A binder for the DUF6916 family protein from Methylovulum miyakonense faced a surface of mixed chemistry. Leucines, a valine, an isoleucine and a tyrosine offered places to pack, but they lay among charged and polar groups that are costly to pull away from water. The problem was to cover the greasy parts while keeping their neighbours satisfied.

The target sequence: MLDTVCAQNFNPHIGKACRLSHPDGLSFDLVIDSVTETPKLQRPQDIRTPFSVLLTGDLTASFHLGTFTIEVDGATFLSDVYIERVAPPWGLEPDKAFYQIIFN

The starting design, a 93-residue minibinder: GVDLNKAKQALKDLLNELGLKPKYKKKVEKLLDKIGKVAEEYDDLADKIHGYRDILNGLREVAAEADPEDVAKIAIIRYTFNSVINQMIDELN

The two are predicted to dock like this:
């Protein structure tokens, strides 16, 4: 379940390519760029530290948003993950497409 | 830091320029109106961010029912709003 995914699950994959598969048959190749935890957003009822994942991709093969299965190293890593395009983070060059996954 | 009243107005101006079908424009505008309510209701930055992410989730739901042209327009609104939220998270961290 996505509810039990933690930042630690992504840590071994930082810097790796991944493939996003959409039920419609579309796929996209991204790189898992970084994972950022925000402990100050954690409420007493939350079962994990909130975090976000930044991914990058080619500007010429981009998408706005979607729900995908993520493959890493040829194996399914996560399913039903909502991923959306975001503005380049502060200080980064806009020569790539940037995407975000939010885990509350 | 972030001026939420300016951000809300910029998002509403953008919404008026995008040419969404009236059905989706109305739903998006109602969600954007909540930005001001969240900003006034909570003093704590973390509580505000949670409120704004709920608005993002609402926008996701509108996009899920829209055709591809309108999805792209809603995505522009989400893209812009999420950049503001990410700046707030950077301030929190």
């Amino acid at each position: 379940m996505l509810d039990t995914v933690c930042a630690q699950n992504f840590n071994p994959h930082i810097g790796k390519a991944c493939r996003l598969s959409h039920p419609d048959g579309l796929s996209f190749d991204l790189v898992i760029d970084s994972v950022t935890e925000t402990p100050k957003l954690q409420r007493p009822q939350d079962i994990r530290t909130p975090f976000s994942v930044l991914l990058t991709g080619d500007l010429t093969a981009s998408f706005h948003l979607g729900t995908f299965t993520i493959e890493v190293d040829g194996a399914t890593f996560l399913s039903d993950v909502y991923i959306e395009r975001v503005a380049p983070p502060w200080g980064l060059e806009p020569d790539k497409a940037f995407y975000q996954i939010i885990f509350n | 830091g972030v001026d939420l009243n300016k951000a809300k107005q910029a998002l509403k101006d953008l919404l008026n320029e995008l040419g969404l079908k009236p059905k989706y424009k109305k739903k998006v505008e109602k969600l954007l109106d909540k930005i001001g309510k969240v900003a006034e209701e909570y003093d704590d930055l973390a509580d505000k961010i949670h409120g704004y992410r709920d608005i993002l989730n609402g926008l996701r739901e509108v996009a899920a029912e829209a055709d591809p042209e309108d999805v792209a327009k809603i995505a522009i609104i989400r893209y812009t709003f999420n950049s503001v939220i990410n700046q707030m998270i950077d301030e929190l961290n």

Structures and binding outcomes alike were computed here, and none came from an assay. The binder met the target mainly through its third helix, which carried positions 46 to 60, and its fourth, which carried 71 to 92. A script chose edits to the binder, and each trial was built on and compared with the best design so far, the incumbent.

Trial 1 combined Arg53Tyr and Arg60Trp. Arg53 had packed against target Ile102 and hydrogen-bonded to target Asn104, while Arg60 had rested on target Tyr82. Predicted affinity stood far below the incumbent's. The variant could not be placed reliably on the target, so there was no telling which edit was responsible.

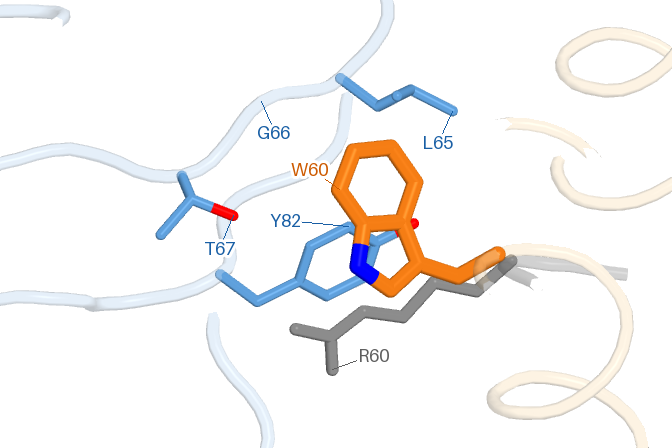
Arg60Trp near target Leu65, Thr67 and Tyr82, with the old side chain gray, the new one orange and target residues blue. The close-ups each come from a single predicted structure, whose polar contacts are dashed; the text counts only contacts that most of the models share.

Trial 2 tried Arg53Tyr with Asn82Leu and Asn93Gln. Asn82 had hydrogen-bonded to target Gln100, and Asn93, at the binder's tip, to target Thr38. The complex showed improved predicted binding, and this design became the incumbent. Tyr53 lay across the target's Leu41, Ile102 and Asn104, Leu82 packed against its Glu84, and Gln93 kept the bond to its Thr38. Extra nonpolar burial probably helped, though no edit could be credited alone. Tyr53's presence here cast suspicion on Trp60 in trial 1.

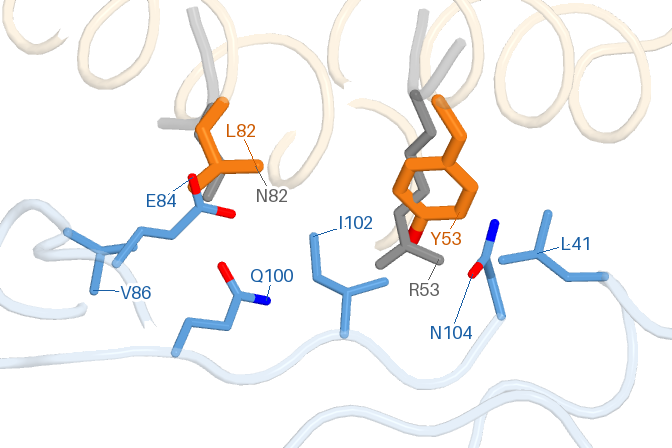
Asn82Leu and Arg53Tyr with target Leu41, Glu84, Val86, Gln100, Ile102 and Asn104.

Trial 3 made Arg60Met and Leu82Ile, replacing residues that touched target Tyr82 and Glu84, respectively. With these included, the binder was expected to underperform the incumbent badly. Both contacts survived, and Met60 even reached target Leu65, so contacts did not explain the drop. Lost charge or isoleucine's poorer fit in a helix may have mattered.

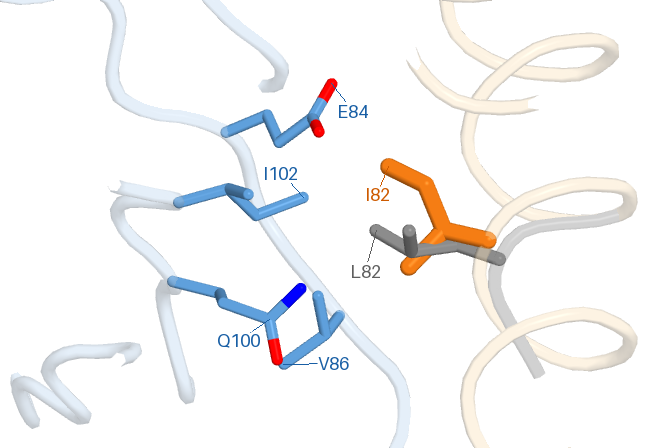
Leu82Ile beside target Glu84, Val86, Gln100 and Ile102.

Trial 4 brought Leu56Phe, Arg60Gln and Leu82Pro. Leu56 had only grazed target Ile102, while the other two sat against target Tyr82 and Glu84. Computed affinity fell far below the incumbent's, and no dependable binding arrangement emerged. Proline was a natural suspect, since it lacks the backbone hydrogen that a helix needs.

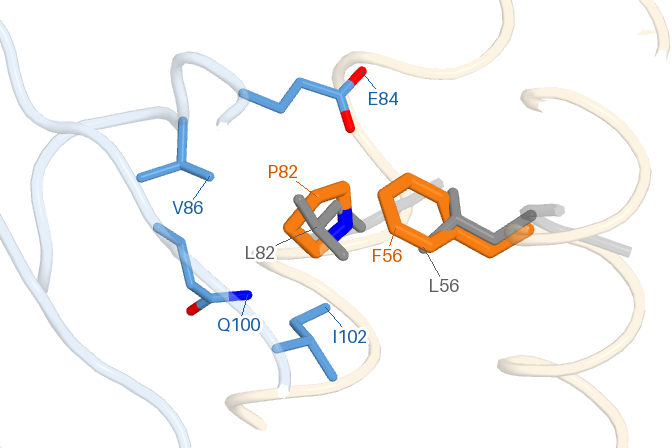
Leu82Pro and Leu56Phe near target Glu84, Val86, Gln100 and Ile102.

Trial 5 paired Tyr79His with Leu92Tyr. Tyr79 had covered the target's Arg85, Val86 and Ala87, and Leu92 its Lys40 and Leu41. Modelled binding was severely impaired. Two separate patches had been disturbed at once, and the complex was too uncertain to show which mattered.

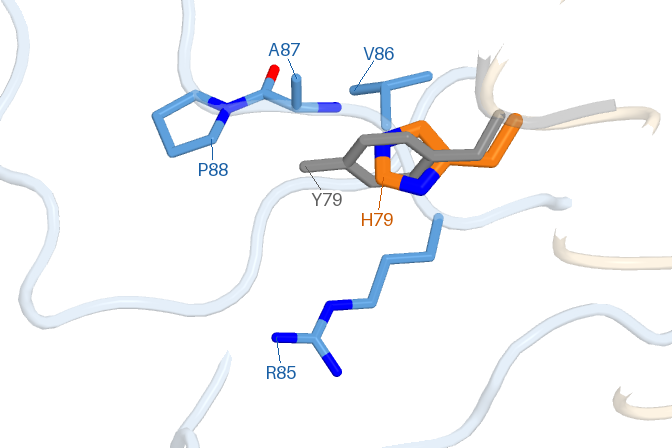
Tyr79His beside target Arg85, Val86, Ala87 and Pro88.

Trial 6 introduced Ala75Met, Leu82Lys and Ile89Met. Ala75 had nestled against target His64 and Leu65, Leu82 had met target Glu84, and Ile89 had brushed target Thr38. This binder was predicted to trail the incumbent by a wide margin. Lysine might have paired with the glutamate, but there was no trustworthy structure in which to check.

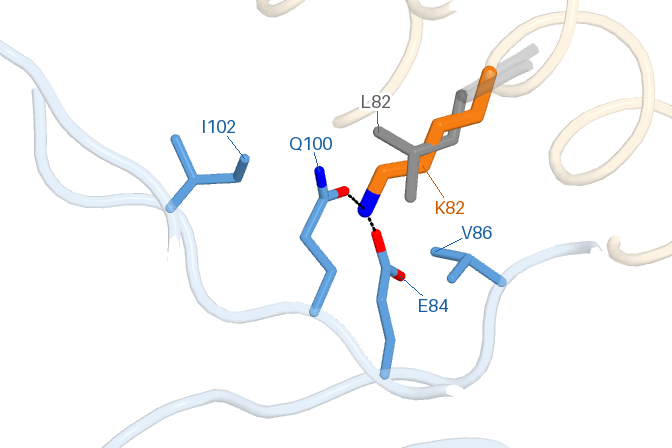
Leu82Lys near target Glu84, Val86, Gln100 and Ile102.

Trial 7 made Arg60Ile, Val71Leu and Ala75Leu around the target's His64, Leu65 and Tyr82. Arg60 had touched the tyrosine, Val71 had skimmed the leucine, and Ala75 had met the histidine and leucine. Predicted affinity stood far below the incumbent's. Ile60 hardly reached the target, Leu71 found no lasting partner, and Leu75 kept only target Leu65. Farther off, binder His50 lost its hold on target Leu41, suggesting that the edits had shifted the whole binder.

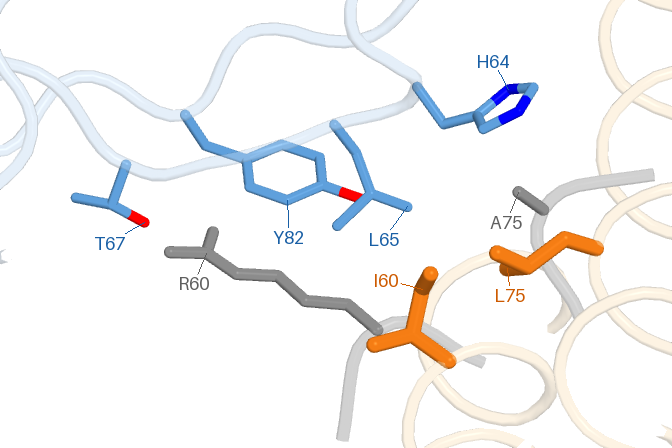
Ala75Leu and Arg60Ile with target His64, Leu65, Thr67 and Tyr82.

Trial 8 combined His50Asp, Arg60Glu and Arg78Phe. His50 had hydrogen-bonded to the backbone of target Leu41, both arginines had leaned on target Tyr82, and Arg78 had formed a salt bridge with target Glu84. The complex showed greatly impaired predicted binding, with no reliable docking geometry. The sharp swing toward negative charge may have been unwelcome near that glutamate.

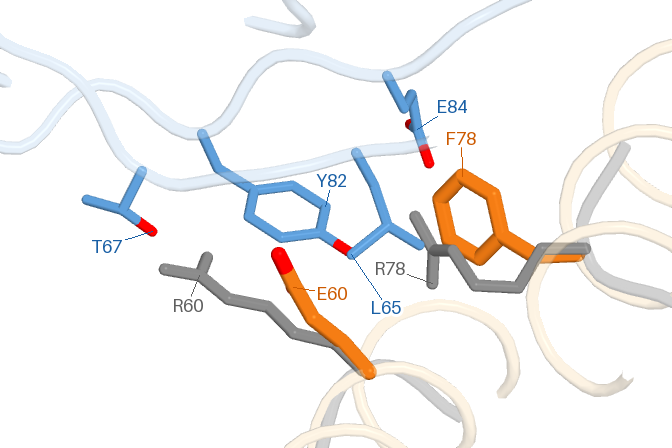
Arg78Phe and Arg60Glu, with the variant laid onto the earlier design's pose, near target Leu65, Thr67, Tyr82 and Glu84.

Trial 9 made Tyr53Trp and Tyr79Glu. Tyr53 had spanned the target's Leu41, Ile102 and Asn104, and Tyr79 its Arg85 to Ala87. With both included, the binder was predicted to outbind the incumbent, and it took over. Trp53 kept the tyrosine's partners and added target Pro50. Glu79 packed on target Val86 and hydrogen-bonded to the backbone of target Ala87, while binder Gln93 gained a bond to the backbone of target Glu37. The broader ring and new polar bonds were both plausible contributors.

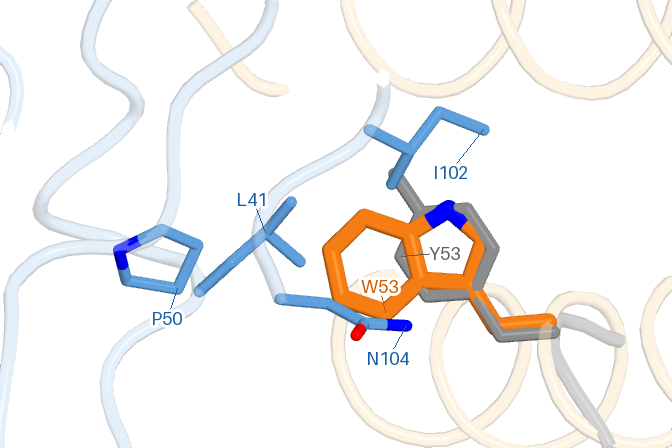
Tyr53Trp among target Leu41, Pro50, Ile102 and Asn104.

Trial 10 tried Ala75Lys, Glu79Asn and Leu82Met. Ala75 had touched target His64, Glu79 target Val86 and Ala87, and Leu82 target Glu84 and Val86. Computed affinity landed far below the incumbent's. Lys75 added target Leu65 and Met82 kept the leucine's partners, but Asn79 made only glancing contact and binder Gln93 let go of the target. Weaker anchoring along the fourth helix was a possible cause.

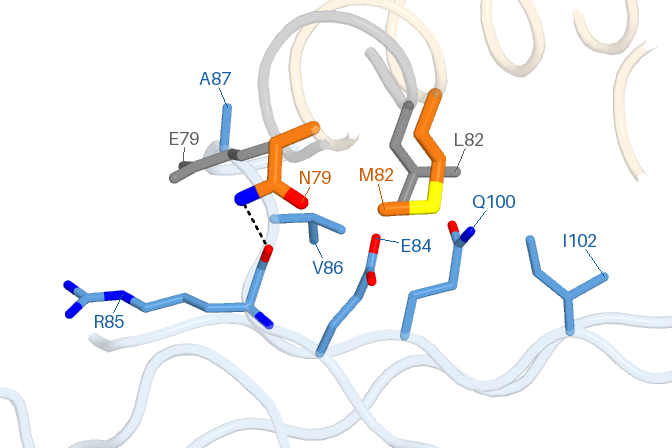
Leu82Met and Glu79Asn with target Glu84, Arg85, Val86, Ala87, Gln100 and Ile102.

Trial 11 paired Ala46Leu with Ala75Ser. Ala46 had just reached target Lys40 and Leu41, and Ala75 had packed on target His64. Modelled binding was much impaired. Leu46 settled against target Leu41 and Arg43, and Ser75 stayed on the histidine, but the binder's Glu79 and Gln93 lost their hydrogen bonds to the target. New local packing had apparently come at a price elsewhere.

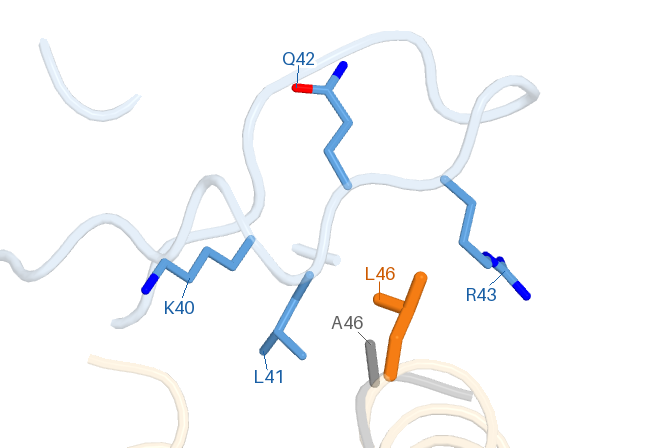
Ala46Leu beside target Lys40, Leu41, Gln42 and Arg43.

Trial 12 made a single edit, Arg60Val, at the residue resting on target Tyr82. With valine there, the binder was expected to fall well short of the incumbent. Val60 still touched the ring, but binder Arg78 lost its hydrogen bond to that tyrosine, and contacts near the binder's tip loosened. Arginine's reach and positive charge together seemed to matter, which fitted every earlier replacement at this position.

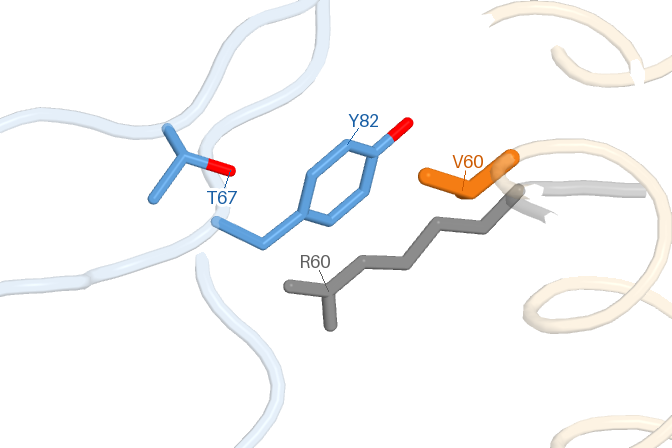
Arg60Val near target Thr67 and Tyr82.

Trial 13 brought His50Tyr, Leu82Arg and Asn86Gln. His50 had engaged target Leu41 and Arg43, Leu82 had packed on target Glu84 and Val86, and Asn86 had hydrogen-bonded to target Gln100. Predicted affinity stood far below the incumbent's. Yet Tyr50 added a hydrogen bond to target Asp46, Arg82 formed a salt bridge with target Glu84, and Gln86 kept its bond. Binder Gln93 did detach, and burying more polar groups may have cost more than the new bonds repaid.

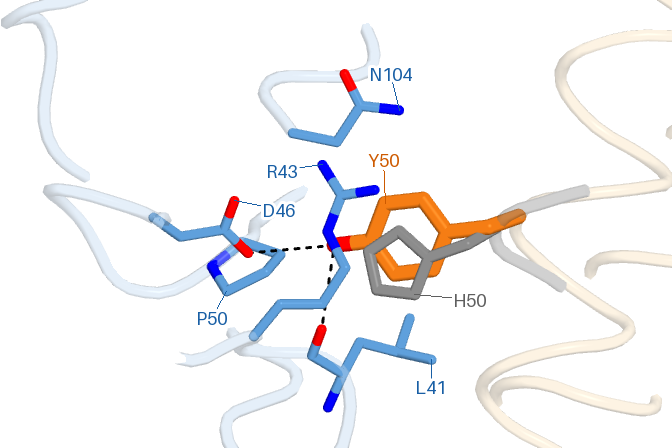
His50Tyr with target Leu41, Arg43, Asp46, Pro50 and Asn104.

Trial 14 tested Leu82Tyr alone, at the leucine lying on target Glu84 and Val86. The complex showed sharply impaired predicted binding. The ring kept both partners, hydrogen-bonded to the glutamate and reached target Ile102, but binder Glu79 lost its bond to target Ala87. Since branched, flexible and charged replacements had also appeared in losing designs, leucine's particular shape probably suited this spot.

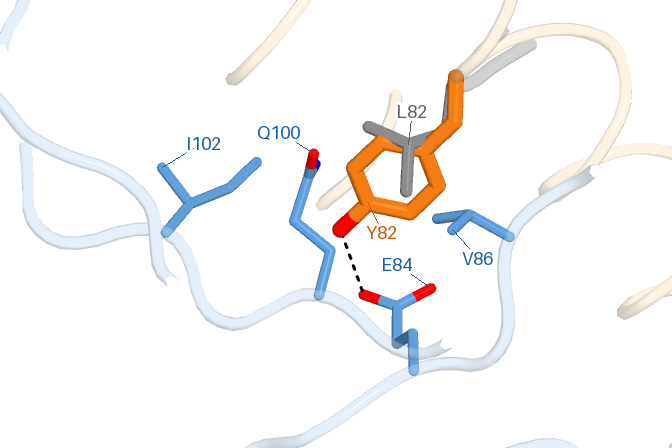
Leu82Tyr beside target Glu84, Val86, Gln100 and Ile102.

Trial 15 combined Arg78Tyr and Glu79Tyr. Arg78 had bonded to target Tyr82 and Glu84, and Glu79 had held target Val86 and Ala87. This binder was predicted to underperform the incumbent heavily. Tyr78 packed on both of the arginine's partners and hydrogen-bonded to the glutamate, while Tyr79 lay on target Arg85 and Val86 without the backbone bond. Binder Gln93 again came away, perhaps because the adjacent rings tilted the helix.

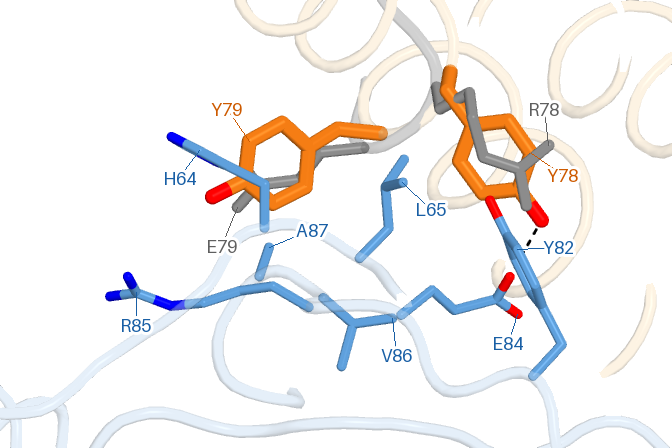
Glu79Tyr and Arg78Tyr with target His64, Leu65, Tyr82, Glu84, Arg85, Val86 and Ala87.

Trial 16 made only Arg78Ile, replacing the arginine that hydrogen-bonded to target Tyr82 and formed a salt bridge with target Glu84. Computed affinity rose far above the incumbent's, and the edit was kept. Ile78 merely brushed the target's Leu65, Tyr82 and Glu84, so its own contacts did not explain the gain. In this design, however, binder Arg60 formed a salt bridge with target Glu84. A compact nonpolar residue may have relieved crowding between the arginines, which the bulky rings tried earlier might not have done.

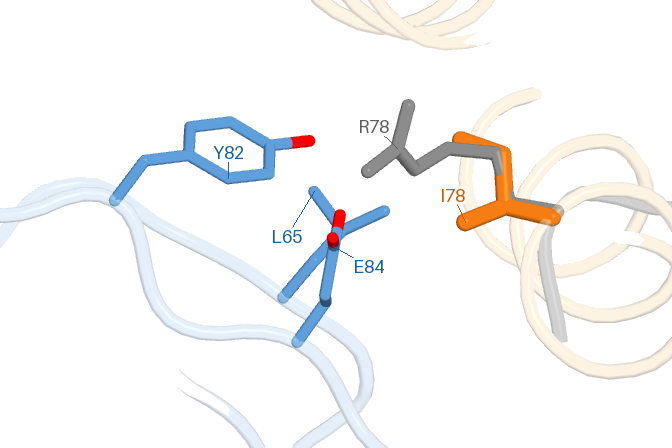
Arg78Ile near target Leu65, Tyr82 and Glu84.

Trial 17 made Glu79Asp, shortening a side chain that packed on target Val86. Predicted binding was plainly impaired. Asp79 kept that contact and hydrogen-bonded to the backbone of target Ala87, so the contacts gave no reason for the decline. Aspartate's weaker tendency to form helices was one possibility.

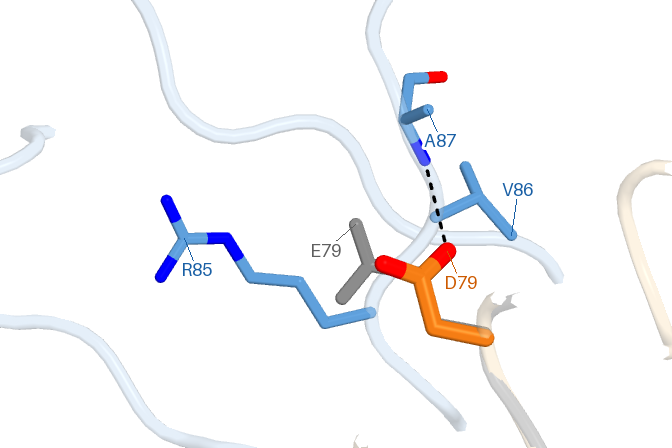
Glu79Asp beside target Arg85, Val86 and Ala87.

The best design overall came from trial 16. It carried Arg53Trp, Arg78Ile, Tyr79Glu, Asn82Leu and Asn93Gln, had a confidently modelled interface, and was predicted to bind far better than the start.

Its sequence: GVDLNKAKQALKDLLNELGLKPKYKKKVEKLLDKIGKVAEEYDDLADKIHGYWDILNGLREVAAEADPEDVAKIAIIIETFLSVINQMIDELQ

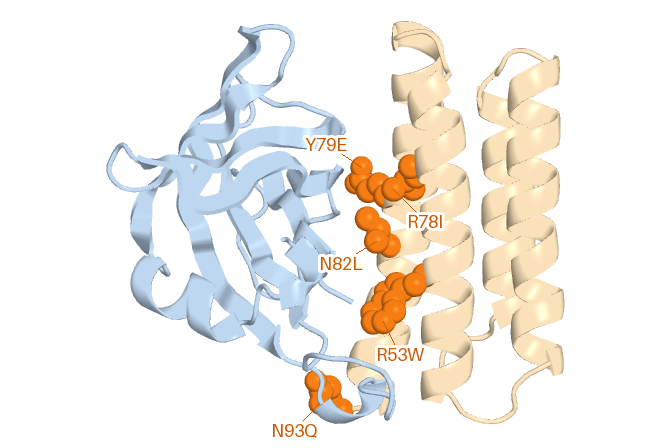
The final complex, with the target pale blue, the binder pale orange and side chains that differ from the start as orange spheres.

On the binder's third helix, the predictions favored a broad aromatic at 53 over the target's Leu41, Ile102 and Asn104, flanked by Ile49 and His50, and an arginine at 60 reaching the target's Tyr82 and Glu84. On the fourth, they favored a compact nonpolar side chain at 78, glutamate over aspartate at 79, and leucine at 82 against the target's Glu84 and Val86. Gln93 at the tip held the target's Glu37 and Thr38. The best design also retained a small Ala75 by target His64, Asn86 bonded to target Gln100, and Ile89 and Leu92 on target Leu41, though none of these was tested alone.

The predictions argued against replacing Arg60, putting a ring at 82, or accepting edits that loosened the binder's tip. They also warned against judging by contacts alone, since a design could gain a hydrogen bond and fare much worse, or give up a side chain's salt bridge and fare much better.